Q: The target is a bacterial glyoxalase/bleomycin resistance protein/dioxygenase: MIEPGKNIAIKVPLHKWEETVAYYRDRVGLKVTKELKNSIGFSFGNMTLWIDRVEQQSQVDIWLELFTDDPDKAIETLGSPVRDELEPLDDVNGHWTSDPAGVILLVRNE

The starting antibody Fv, numbered sequentially along its heavy (H:) and light (L:) chains, is: VH: EVQLVESGGGLVQPGGSLRLSCAASEFDVDEKLMSWVRQAPGKGLEWVSVISKKEDIKYADSVKGRFTISRDSSKNTLYLQMNSLRAEDTAVYYCARLSPKKGFDYWGQGTLVTVSS VL: DIQMTQPPSPLFASVGDRVTITCRASQSIRKTLAWYQQKPGKAPKLLIYKASNLNSGVPSRFSGSGSETEFTLTISSLQPDDFATYYCQQTFKSPYTFGQGTKVEIK

The two are predicted to dock like this:
Amino acid sequence: MIEPGKNIAIKVPLHKWEETVAYYRDRVGLKVTKELKNSIGFSFGNMTLWIDRVEQQSQVDIWLELFTDDPDKAIETLGSPVRDELEPLDDVNGHWTSDPAGVILLVRNE
Amino acid sequence: EVQLVESGGGLVQPGGSLRLSCAASEFDVDEKLMSWVRQAPGKGLEWVSVISKKEDIKYADSVKGRFTISRDSSKNTLYLQMNSLRAEDTAVYYCARLSPKKGFDYWGQGTLVTVSS
Amino acid sequence: DIQMTQPPSPLFASVGDRVTITCRASQSIRKTLAWYQQKPGKAPKLLIYKASNLNSGVPSRFSGSGSETEFTLTISSLQPDDFATYYCQQTFKSPYTFGQGTKVEIK
């Protein structure tokens, strides 16, 4: 069974990060719920919207989270390529993958 | 090499509070799943709490509402704030790094908490 | 919660014996099972992960097998250093539960 996760992440290049955080905090007025070294989490309905600072990207990407109790089986069901080269998963039991439009998905157990 | 060093254990009365610390070396504590595991004298291992990279936090039912896991990235240190302590909280408390696909690959040597009048 | 069940302690054995310790999960955990060794006064040590993979530095006399709900740790020829307590643990889903432990004692 594959279910929606709790997190959406916007991966932002280093030079745009502070201004993007300020945009959501000050102009949109979203509530900051978590402040991490390289990420700011905002309340976003029943989800968290993360603005993540990344050095390796020159473009903005959106990454979505899906929950499953069996990530390997979920990848088979989705029929999409494993993309674990994108980011280390040392702290997550899961896989990176892409939907047909190229949107990055994290498919994880909790 | 990866090292985890716990401190802050001691003798405390029931209803009291204590804060445990776990200093990490050779990795950033805010980039890994970090956990507390305890072991009452002569008993088995009991998972207590975990904090993830994105600060998703989970607790064992036996400590919910009384214990708080946290970390300080500037000091590279994991914490466990223990409030409303009970005799059954008496245990050696281990700090451990969790790899979900692998398990608890690194452990500290533990710090003893004794809750007794 | 996923319950992990190990055989009653202690398990008595002699040096040179083949020792088998079982672990049962209350529901499928695929292969997401770890085995730990613990000696008195020491922290646990990871032996086996993903049911069958030997952790770095662990002697080859240790092996693991199983999947889903039934798992086994085997010590092919027990050495004096192997008298200890062994725990299984699932890391499939929180709470990350341990078995109650199986102590291997000298016969």

A: Every structure and effect described here is a computed prediction, not a measurement.

Q: The first trial puts serine in place of H:Pro100. Is the prediction better, worse or a tie?

A: Far worse, so the starting design stays. In CDR-H3, proline rests against the target's loop residues Asp91, Val92 and Asn93. With serine, no reliable binding arrangement emerges, perhaps because a small polar side chain offers that loop too little nonpolar surface.

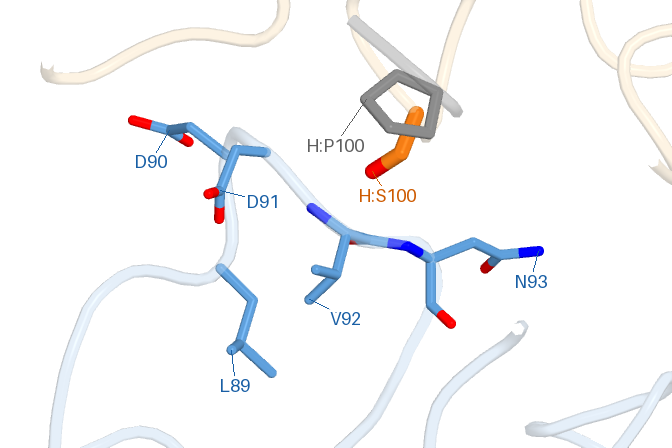
Serine in place of H:Pro100 near target Asp91, Val92 and Asn93, with the old side chain gray, the new one orange and target residues blue. Each close-up shows one of several predicted models, with close polar atoms joined by dashes; the text goes by what most predictions agree on, which may be fewer bonds.

Q: Are phenylalanine in place of H:Leu33 and isoleucine in place of H:Lys54 predicted to favour binding?

A: No, they are strongly unfavourable. The CDR-H1 leucine touches target Asp91, while the CDR-H2 lysine lies against Trp50, hydrogen-bonds to Ser39 and forms a salt bridge with Asp52. Isoleucine cannot supply those polar bonds, but the variant has no dependable pose, and either substitution could be responsible.

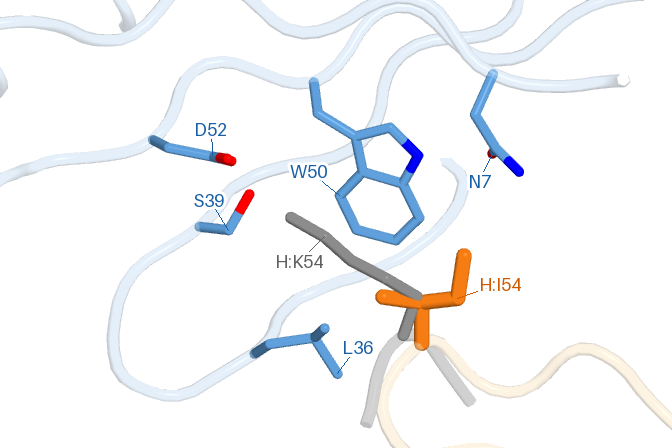
Isoleucine in place of H:Lys54, with target Ser39, Trp50 and Asp52.

Q: Do tyrosine in place of H:Lys101 and leucine in place of L:Tyr96 weaken the predicted interaction?

A: Yes, greatly. The CDR-H3 lysine hydrogen-bonds to the backbone of target Gly94, and the CDR-L3 tyrosine to Glu110. Leucine has no hydroxyl for the latter bond, though with the variant's placement uncertain, the cause remains open.

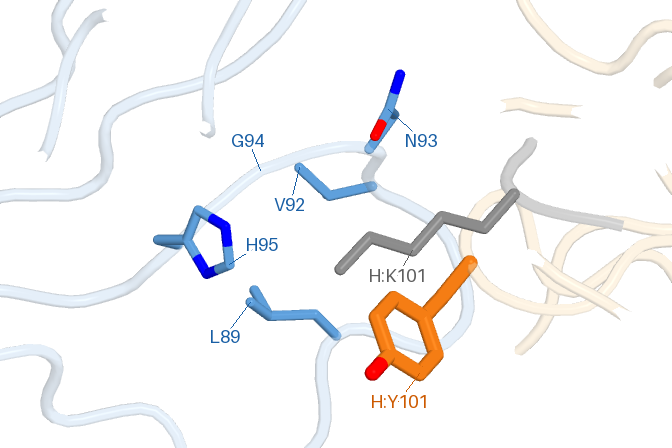
Tyrosine in place of H:Lys101, with target Leu89, Asn93 and Gly94.

Q: Characterise the predicted effect of valine in place of H:Pro100 with lysine in place of L:Arg30.

A: Strongly favourable, and this becomes the best design so far. Valine keeps proline's contacts with target Asp91, Val92 and Asn93 and adds a backbone hydrogen bond with Asp90; unlike proline, it has an amide hydrogen to donate. In CDR-L1, lysine preserves arginine's salt bridge with Asp70. Elsewhere, L:Thr91 gains a bond to Asn93, while H:Lys32 loses its bridge to Asp90. Neither substitution can take the credit alone.

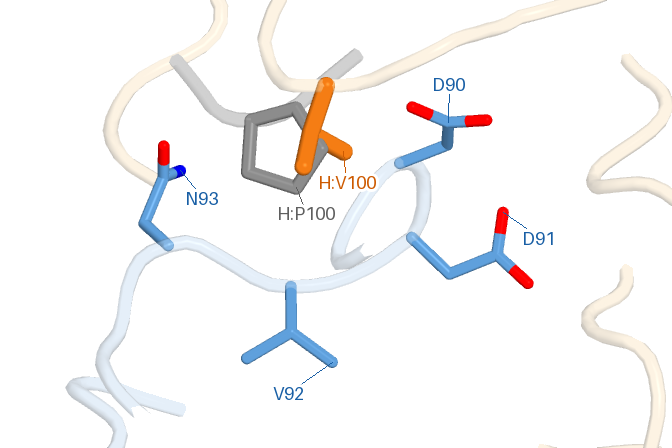
Valine in place of H:Pro100, with target Asp90, Asp91, Val92 and Asn93.

Q: Take lysine in place of H:Val100, phenylalanine in place of H:Lys101 and histidine in place of L:Ser94. Is that predicted to be beneficial, detrimental or neutral?

A: Highly detrimental. Beforehand, valine sits along the target's Asp90 to Asn93 loop, lysine touches Leu89, and the CDR-L3 serine hydrogen-bonds to Glu110. All three replacements are bulky and might crowd those sites, but there is no trustworthy complex to check this against.

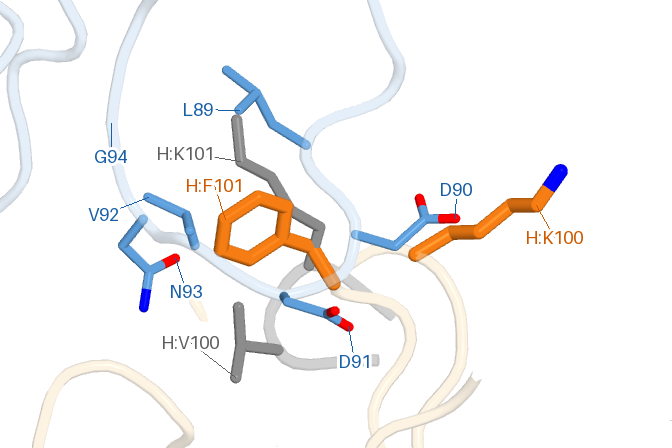
Lysine in place of H:Val100 and phenylalanine in place of H:Lys101, overlaid on the earlier design's pose beside target Leu89 to Gly94.

Q: True or false: tryptophan in place of L:Phe92 is predicted to outperform the best design so far.

A: True, and it is carried forward. This CDR-L3 residue keeps its backbone hydrogen bonds to target Asn93 and Asn109, and now also presses against both residues and against Pro71, in a helix. The larger ring probably helps by reaching more of the target without disturbing those bonds.

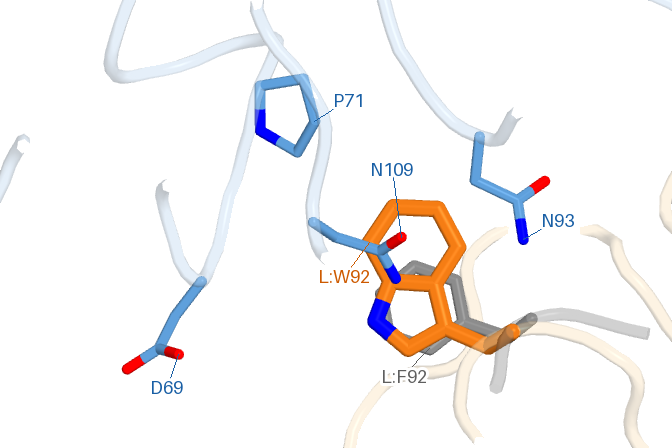
Tryptophan in place of L:Phe92, with target Pro71, Asn93 and Asn109.

Q: This trial has proline in place of H:Lys53, tyrosine in place of H:Lys54 and lysine in place of H:Asp105. Is the prediction better, worse or a tie?

A: Better, and all three join the best design so far. H:Tyr54 gives up lysine's Ser39 bond and Asp52 salt bridge, but spreads across the target's strand residues Asn7, Trp50, Asp52 and Trp63. It hydrogen-bonds to Asp52 and, through its backbone, to Lys34. An aromatic ring with a polar tip plausibly suits tryptophans beside an acid. H:53 only grazes Leu36 and H:105 has no lasting target contact, before or after, so tyrosine is the likeliest contributor, though it is not isolated.

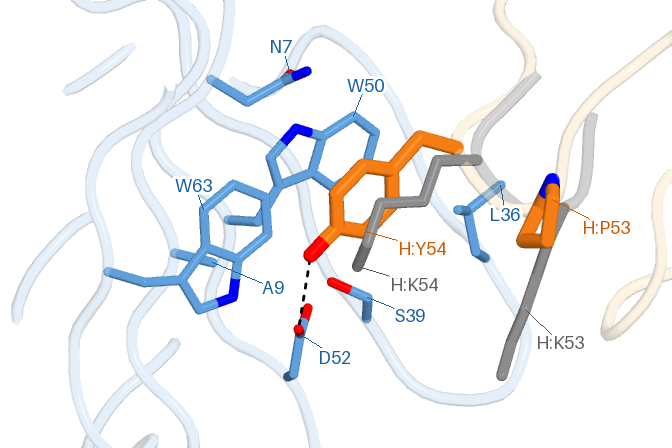
Tyrosine in place of H:Lys54 and proline in place of H:Lys53, with target Asn7, Leu36, Trp50, Asp52 and Trp63.

Q: Is proline in place of H:Val100 a favourable substitution in the prediction?

A: It is roughly neutral, so valine stays. Proline touches only target Asp91, losing Val92, Asn93 and the backbone bond with Asp90. New salt bridges, from H:Asp56 to Lys6 and H:Lys102 to Asp90, may compensate. The tie cautions against crediting the earlier gain to valine alone.

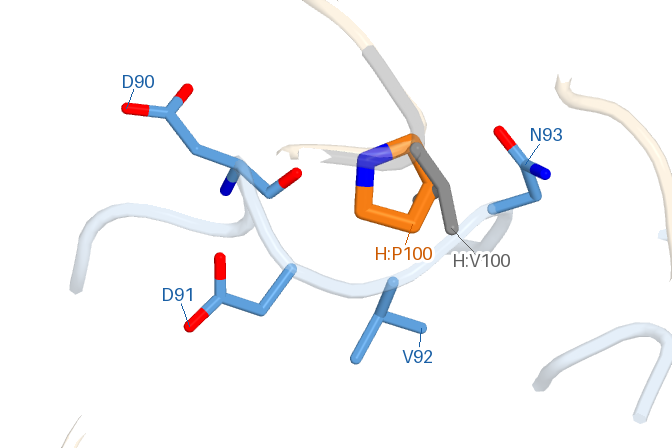
Proline in place of H:Val100, with target Asp90, Asp91, Val92 and Asn93.

Q: Do arginine in place of H:Leu33 and proline in place of H:Val100 weaken the predicted interaction?

A: Yes, they weaken it. Proline again touches only target Asp91. Arginine trades leucine's contact with Asp91 for a hydrogen bond to its backbone, but brings a positive charge close to target Arg108. Since proline alone ties, arginine is the likely cause, perhaps through repulsion.

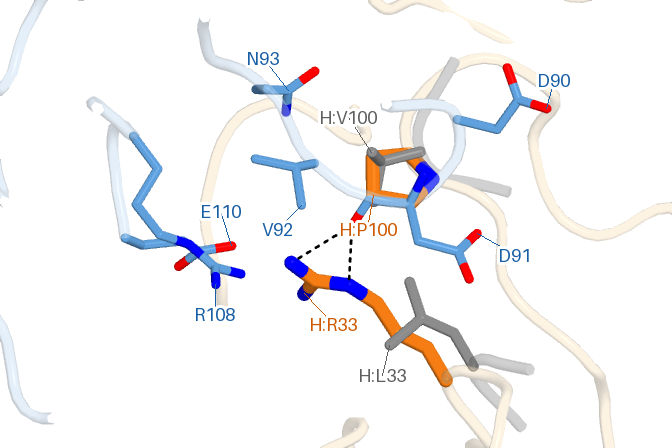
Arginine in place of H:Leu33 and proline in place of H:Val100, with target Asp91 and Arg108.

Q: Characterise the predicted effect of phenylalanine in place of H:Leu33, serine in place of L:Thr91 and tyrosine in place of L:Trp92.

A: Binding is expected to suffer badly. Phenylalanine still touches target Asp91, and serine keeps the backbone bond to Asn93. Tyrosine exchanges tryptophan's ring contacts for a hydrogen bond to the Asp69 backbone. Elsewhere, H:Glu55 loses its backbone bond to Lys34, and H:Val100 its contact with Val92. These modest shifts do not clearly explain so large a drop.

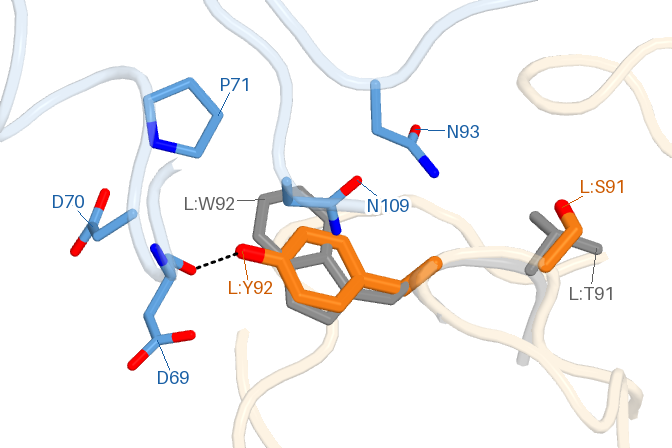
Tyrosine in place of L:Trp92 and serine in place of L:Thr91, with target Asp69, Pro71, Asn93 and Asn109.

Q: Choose a predicted label for glutamine in place of H:Val100: beneficial, detrimental or neutral.

A: Detrimental. Glutamine still meets target Val92 and Asn93 and adds a hydrogen bond to the Asn93 backbone, but its own backbone now pairs with Asp91 instead of Asp90. L:Lys30 also loses a salt bridge with Asp72. This loop seems to prefer a compact nonpolar side chain to a longer polar one.

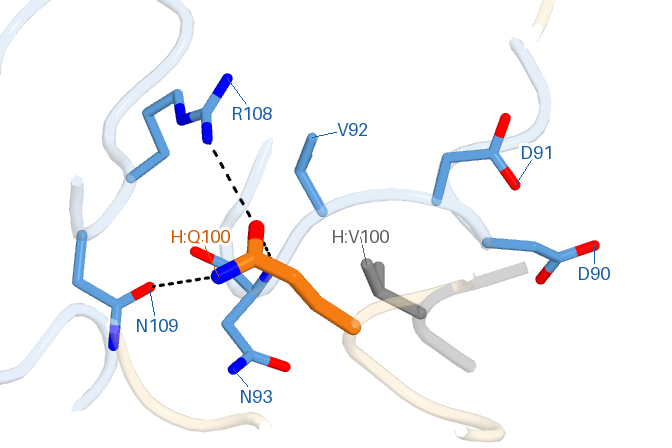
Glutamine in place of H:Val100, with target Asp90, Asp91, Val92 and Asn93.

Q: True or false: valine in place of H:Asp28, valine in place of H:Leu33 and alanine in place of L:Ser94 are together predicted to outperform the best design so far.

A: False, they fall far short. H:Val33 maintains contact with target Asp91, but H:Val28, in CDR-H1, loses the salt bridge with Lys37, and alanine loses both of serine's hydrogen bonds to Glu110. Taking polar partners from two charged residues is a plausible cause, though the effects cannot be separated.

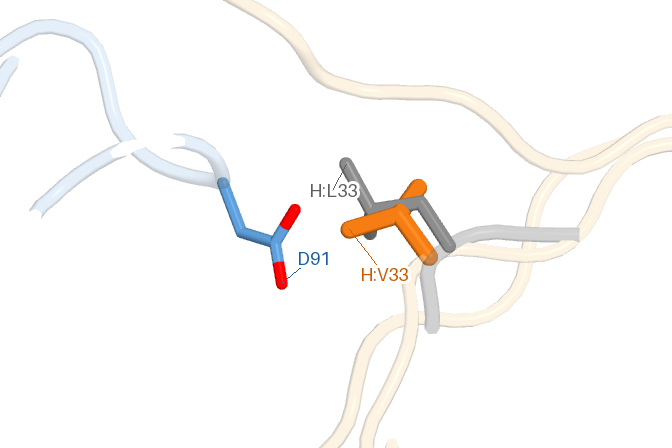
Valine in place of H:Leu33, with target Asp91.

Q: Consider proline in place of H:Asp56, tyrosine in place of H:Ser99 and alanine in place of L:Ser94. Is the prediction better, worse or a tie?

A: Far worse. In CDR-H3, tyrosine leans on target Asp90 but lacks serine's hydrogen bond to its backbone. Alanine again loses Glu110. Neither residue at H:56 engages the target consistently, though proline might reshape CDR-H2, where H:Tyr54 and H:Glu55 both shed contacts. Any of the three could contribute.

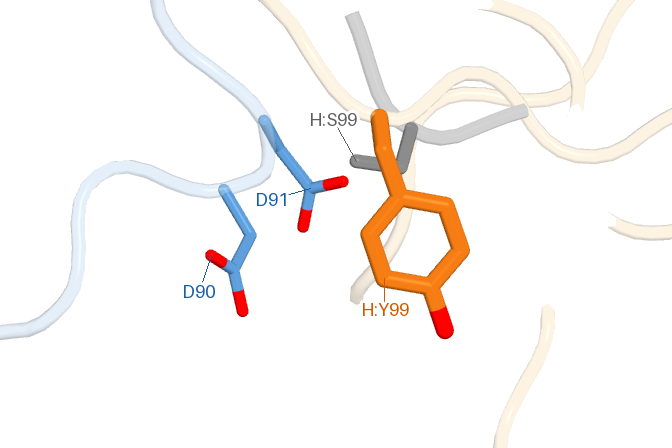
Tyrosine in place of H:Ser99, with target Asp90 and Asp91.

Q: Are tryptophan in place of H:Tyr54 and alanine in place of H:Leu98 predicted to favour binding?

A: No, they are very unfavourable. Tryptophan retains only target Trp50 among tyrosine's partners, and neighbouring H:Glu55 loses its backbone bond to Lys34 and its contact with Leu36. The bigger ring may fit poorly here. H:98 scarcely reaches Asp91 either way, but shrinking it could affect how CDR-H3 is supported.

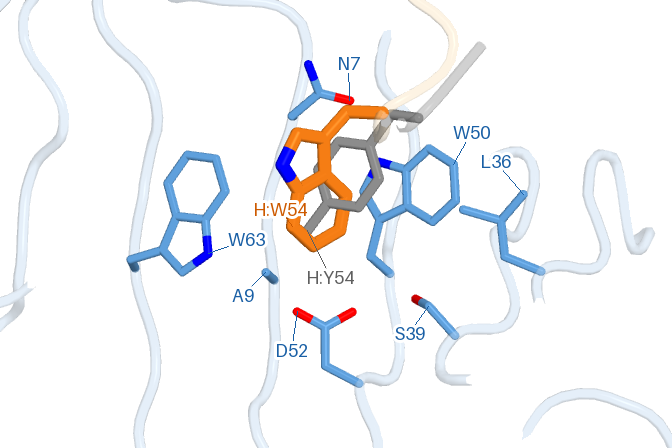
Tryptophan in place of H:Tyr54, with target Asn7, Trp50, Asp52 and Trp63.

Q: Does tyrosine in place of L:Trp92, by itself, weaken the predicted interaction?

A: No, it is essentially unaffected, and tryptophan stays. Tyrosine keeps the backbone bonds to target Asn93 and Asn109, and its new bond to the Asp69 backbone may offset the lost ring contacts, including Pro71. The earlier drop involving this tyrosine therefore probably depends on the accompanying H:Phe33, L:Ser91 or both.

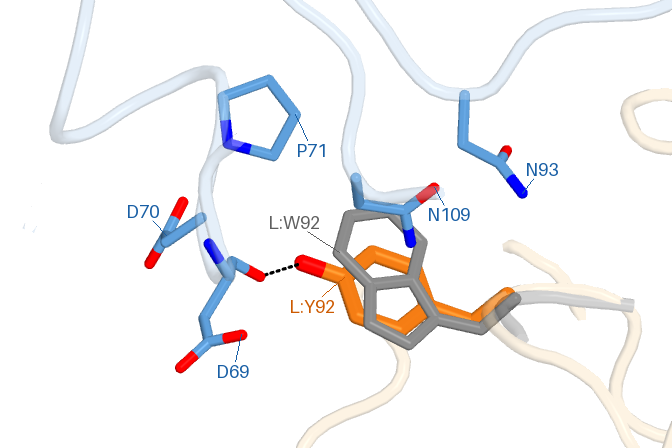
Tyrosine in place of L:Trp92, with target Asp69, Pro71, Asn93 and Asn109.

Q: Characterise the predicted effect of phenylalanine in place of H:Tyr54, glycine in place of H:Ser99 and proline in place of L:Ser94.

A: Strongly unfavourable. Phenylalanine still lies against target Trp50 and Trp63 but loses Asn7 and Asp52. Glycine gives up the bond to the Asp90 backbone, and proline only brushes Glu110. Each substitution removes a hydroxyl and its hydrogen bonding, so the cost may be shared.

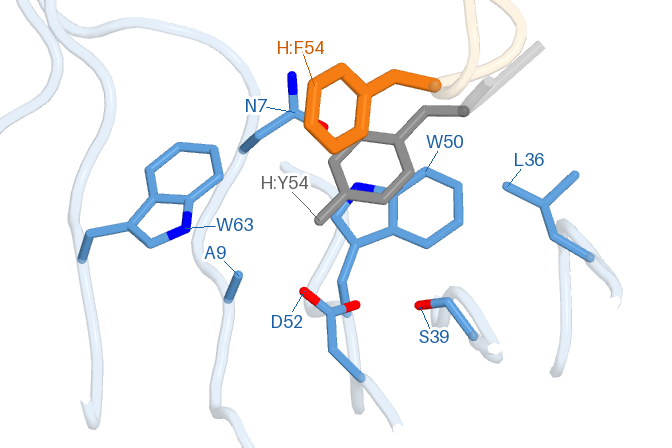
Phenylalanine in place of H:Tyr54, with target Asn7, Trp50, Asp52 and Trp63.

Q: Is tyrosine in place of L:Lys93 predicted to be beneficial, detrimental or neutral?

A: About neutral, so lysine stays. At this CDR-L3 position, tyrosine preserves the contact with target Glu110 but loses the salt bridge with Asp69. That bridge apparently adds little, as is common for charge pairs exposed to water.

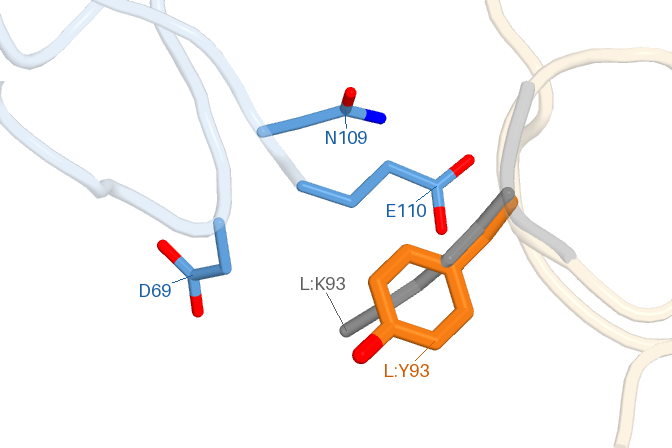
Tyrosine in place of L:Lys93, with target Asp69, Asn109 and Glu110.

Q: True or false: tryptophan in place of H:Glu31 with asparagine in place of H:Tyr54 is predicted to outperform the best design so far.

A: False, it does far worse. In CDR-H1, tryptophan settles against target Asn38, which glutamate hardly reaches. Asparagine keeps the backbone bond to Lys34 and the Trp50 contact, but loses Asn7, Asp52 and Trp63. It is probably too short to span that patch, although tryptophan may also contribute.

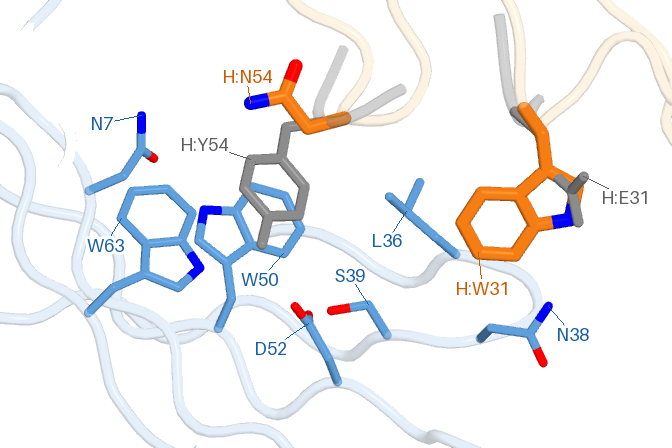
Asparagine in place of H:Tyr54 and tryptophan in place of H:Glu31, with target Asn38, Trp50, Asp52 and Trp63.

Q: Which design is best overall?

A: The one carrying H:Pro53, H:Tyr54, H:Val100, H:Lys105, L:Lys30 and L:Trp92. It is predicted to bind far better than the start, with a confidently modelled interface: VH: EVQLVESGGGLVQPGGSLRLSCAASEFDVDEKLMSWVRQAPGKGLEWVSVISPYEDIKYADSVKGRFTISRDSSKNTLYLQMNSLRAEDTAVYYCARLSVKKGFKYWGQGTLVTVSS VL: DIQMTQPPSPLFASVGDRVTITCRASQSIKKTLAWYQQKPGKAPKLLIYKASNLNSGVPSRFSGSGSETEFTLTISSLQPDDFATYYCQQTWKSPYTFGQGTKVEIK

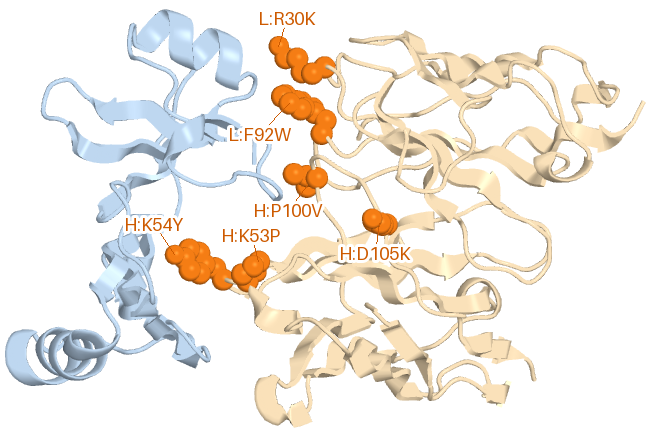
The final complex, with the target pale blue, the binder pale orange and side chains that differ from the start as orange spheres.

Q: What does this target want from a binder?

A: The predictions favour a compact nonpolar residue, valine or proline, at H:100 against the target's Asp90 to Asn93 loop, with H:Leu33 beside Asp91. They favour tyrosine at H:54, covering Trp50 and Trp63 while bonding to Asp52, and tryptophan or tyrosine at L:92, beside Asn93 and Asn109.

Around these, the best design pairs H:Asp28 with target Lys37, H:Glu55 with Lys34, and L:Lys30 with Asp70 and Asp72. It also offers hydroxyls from H:Ser99 to Asp90, and from L:Ser94 and L:Tyr96 to Glu110. L:93 tolerates either lysine or tyrosine.

The predictions argue against polar side chains at H:100, a positive charge at H:33 near target Arg108, replacing H:Tyr54, and removing those hydroxyls. The last two warnings are less certain, because they rest on substitutions made in combination.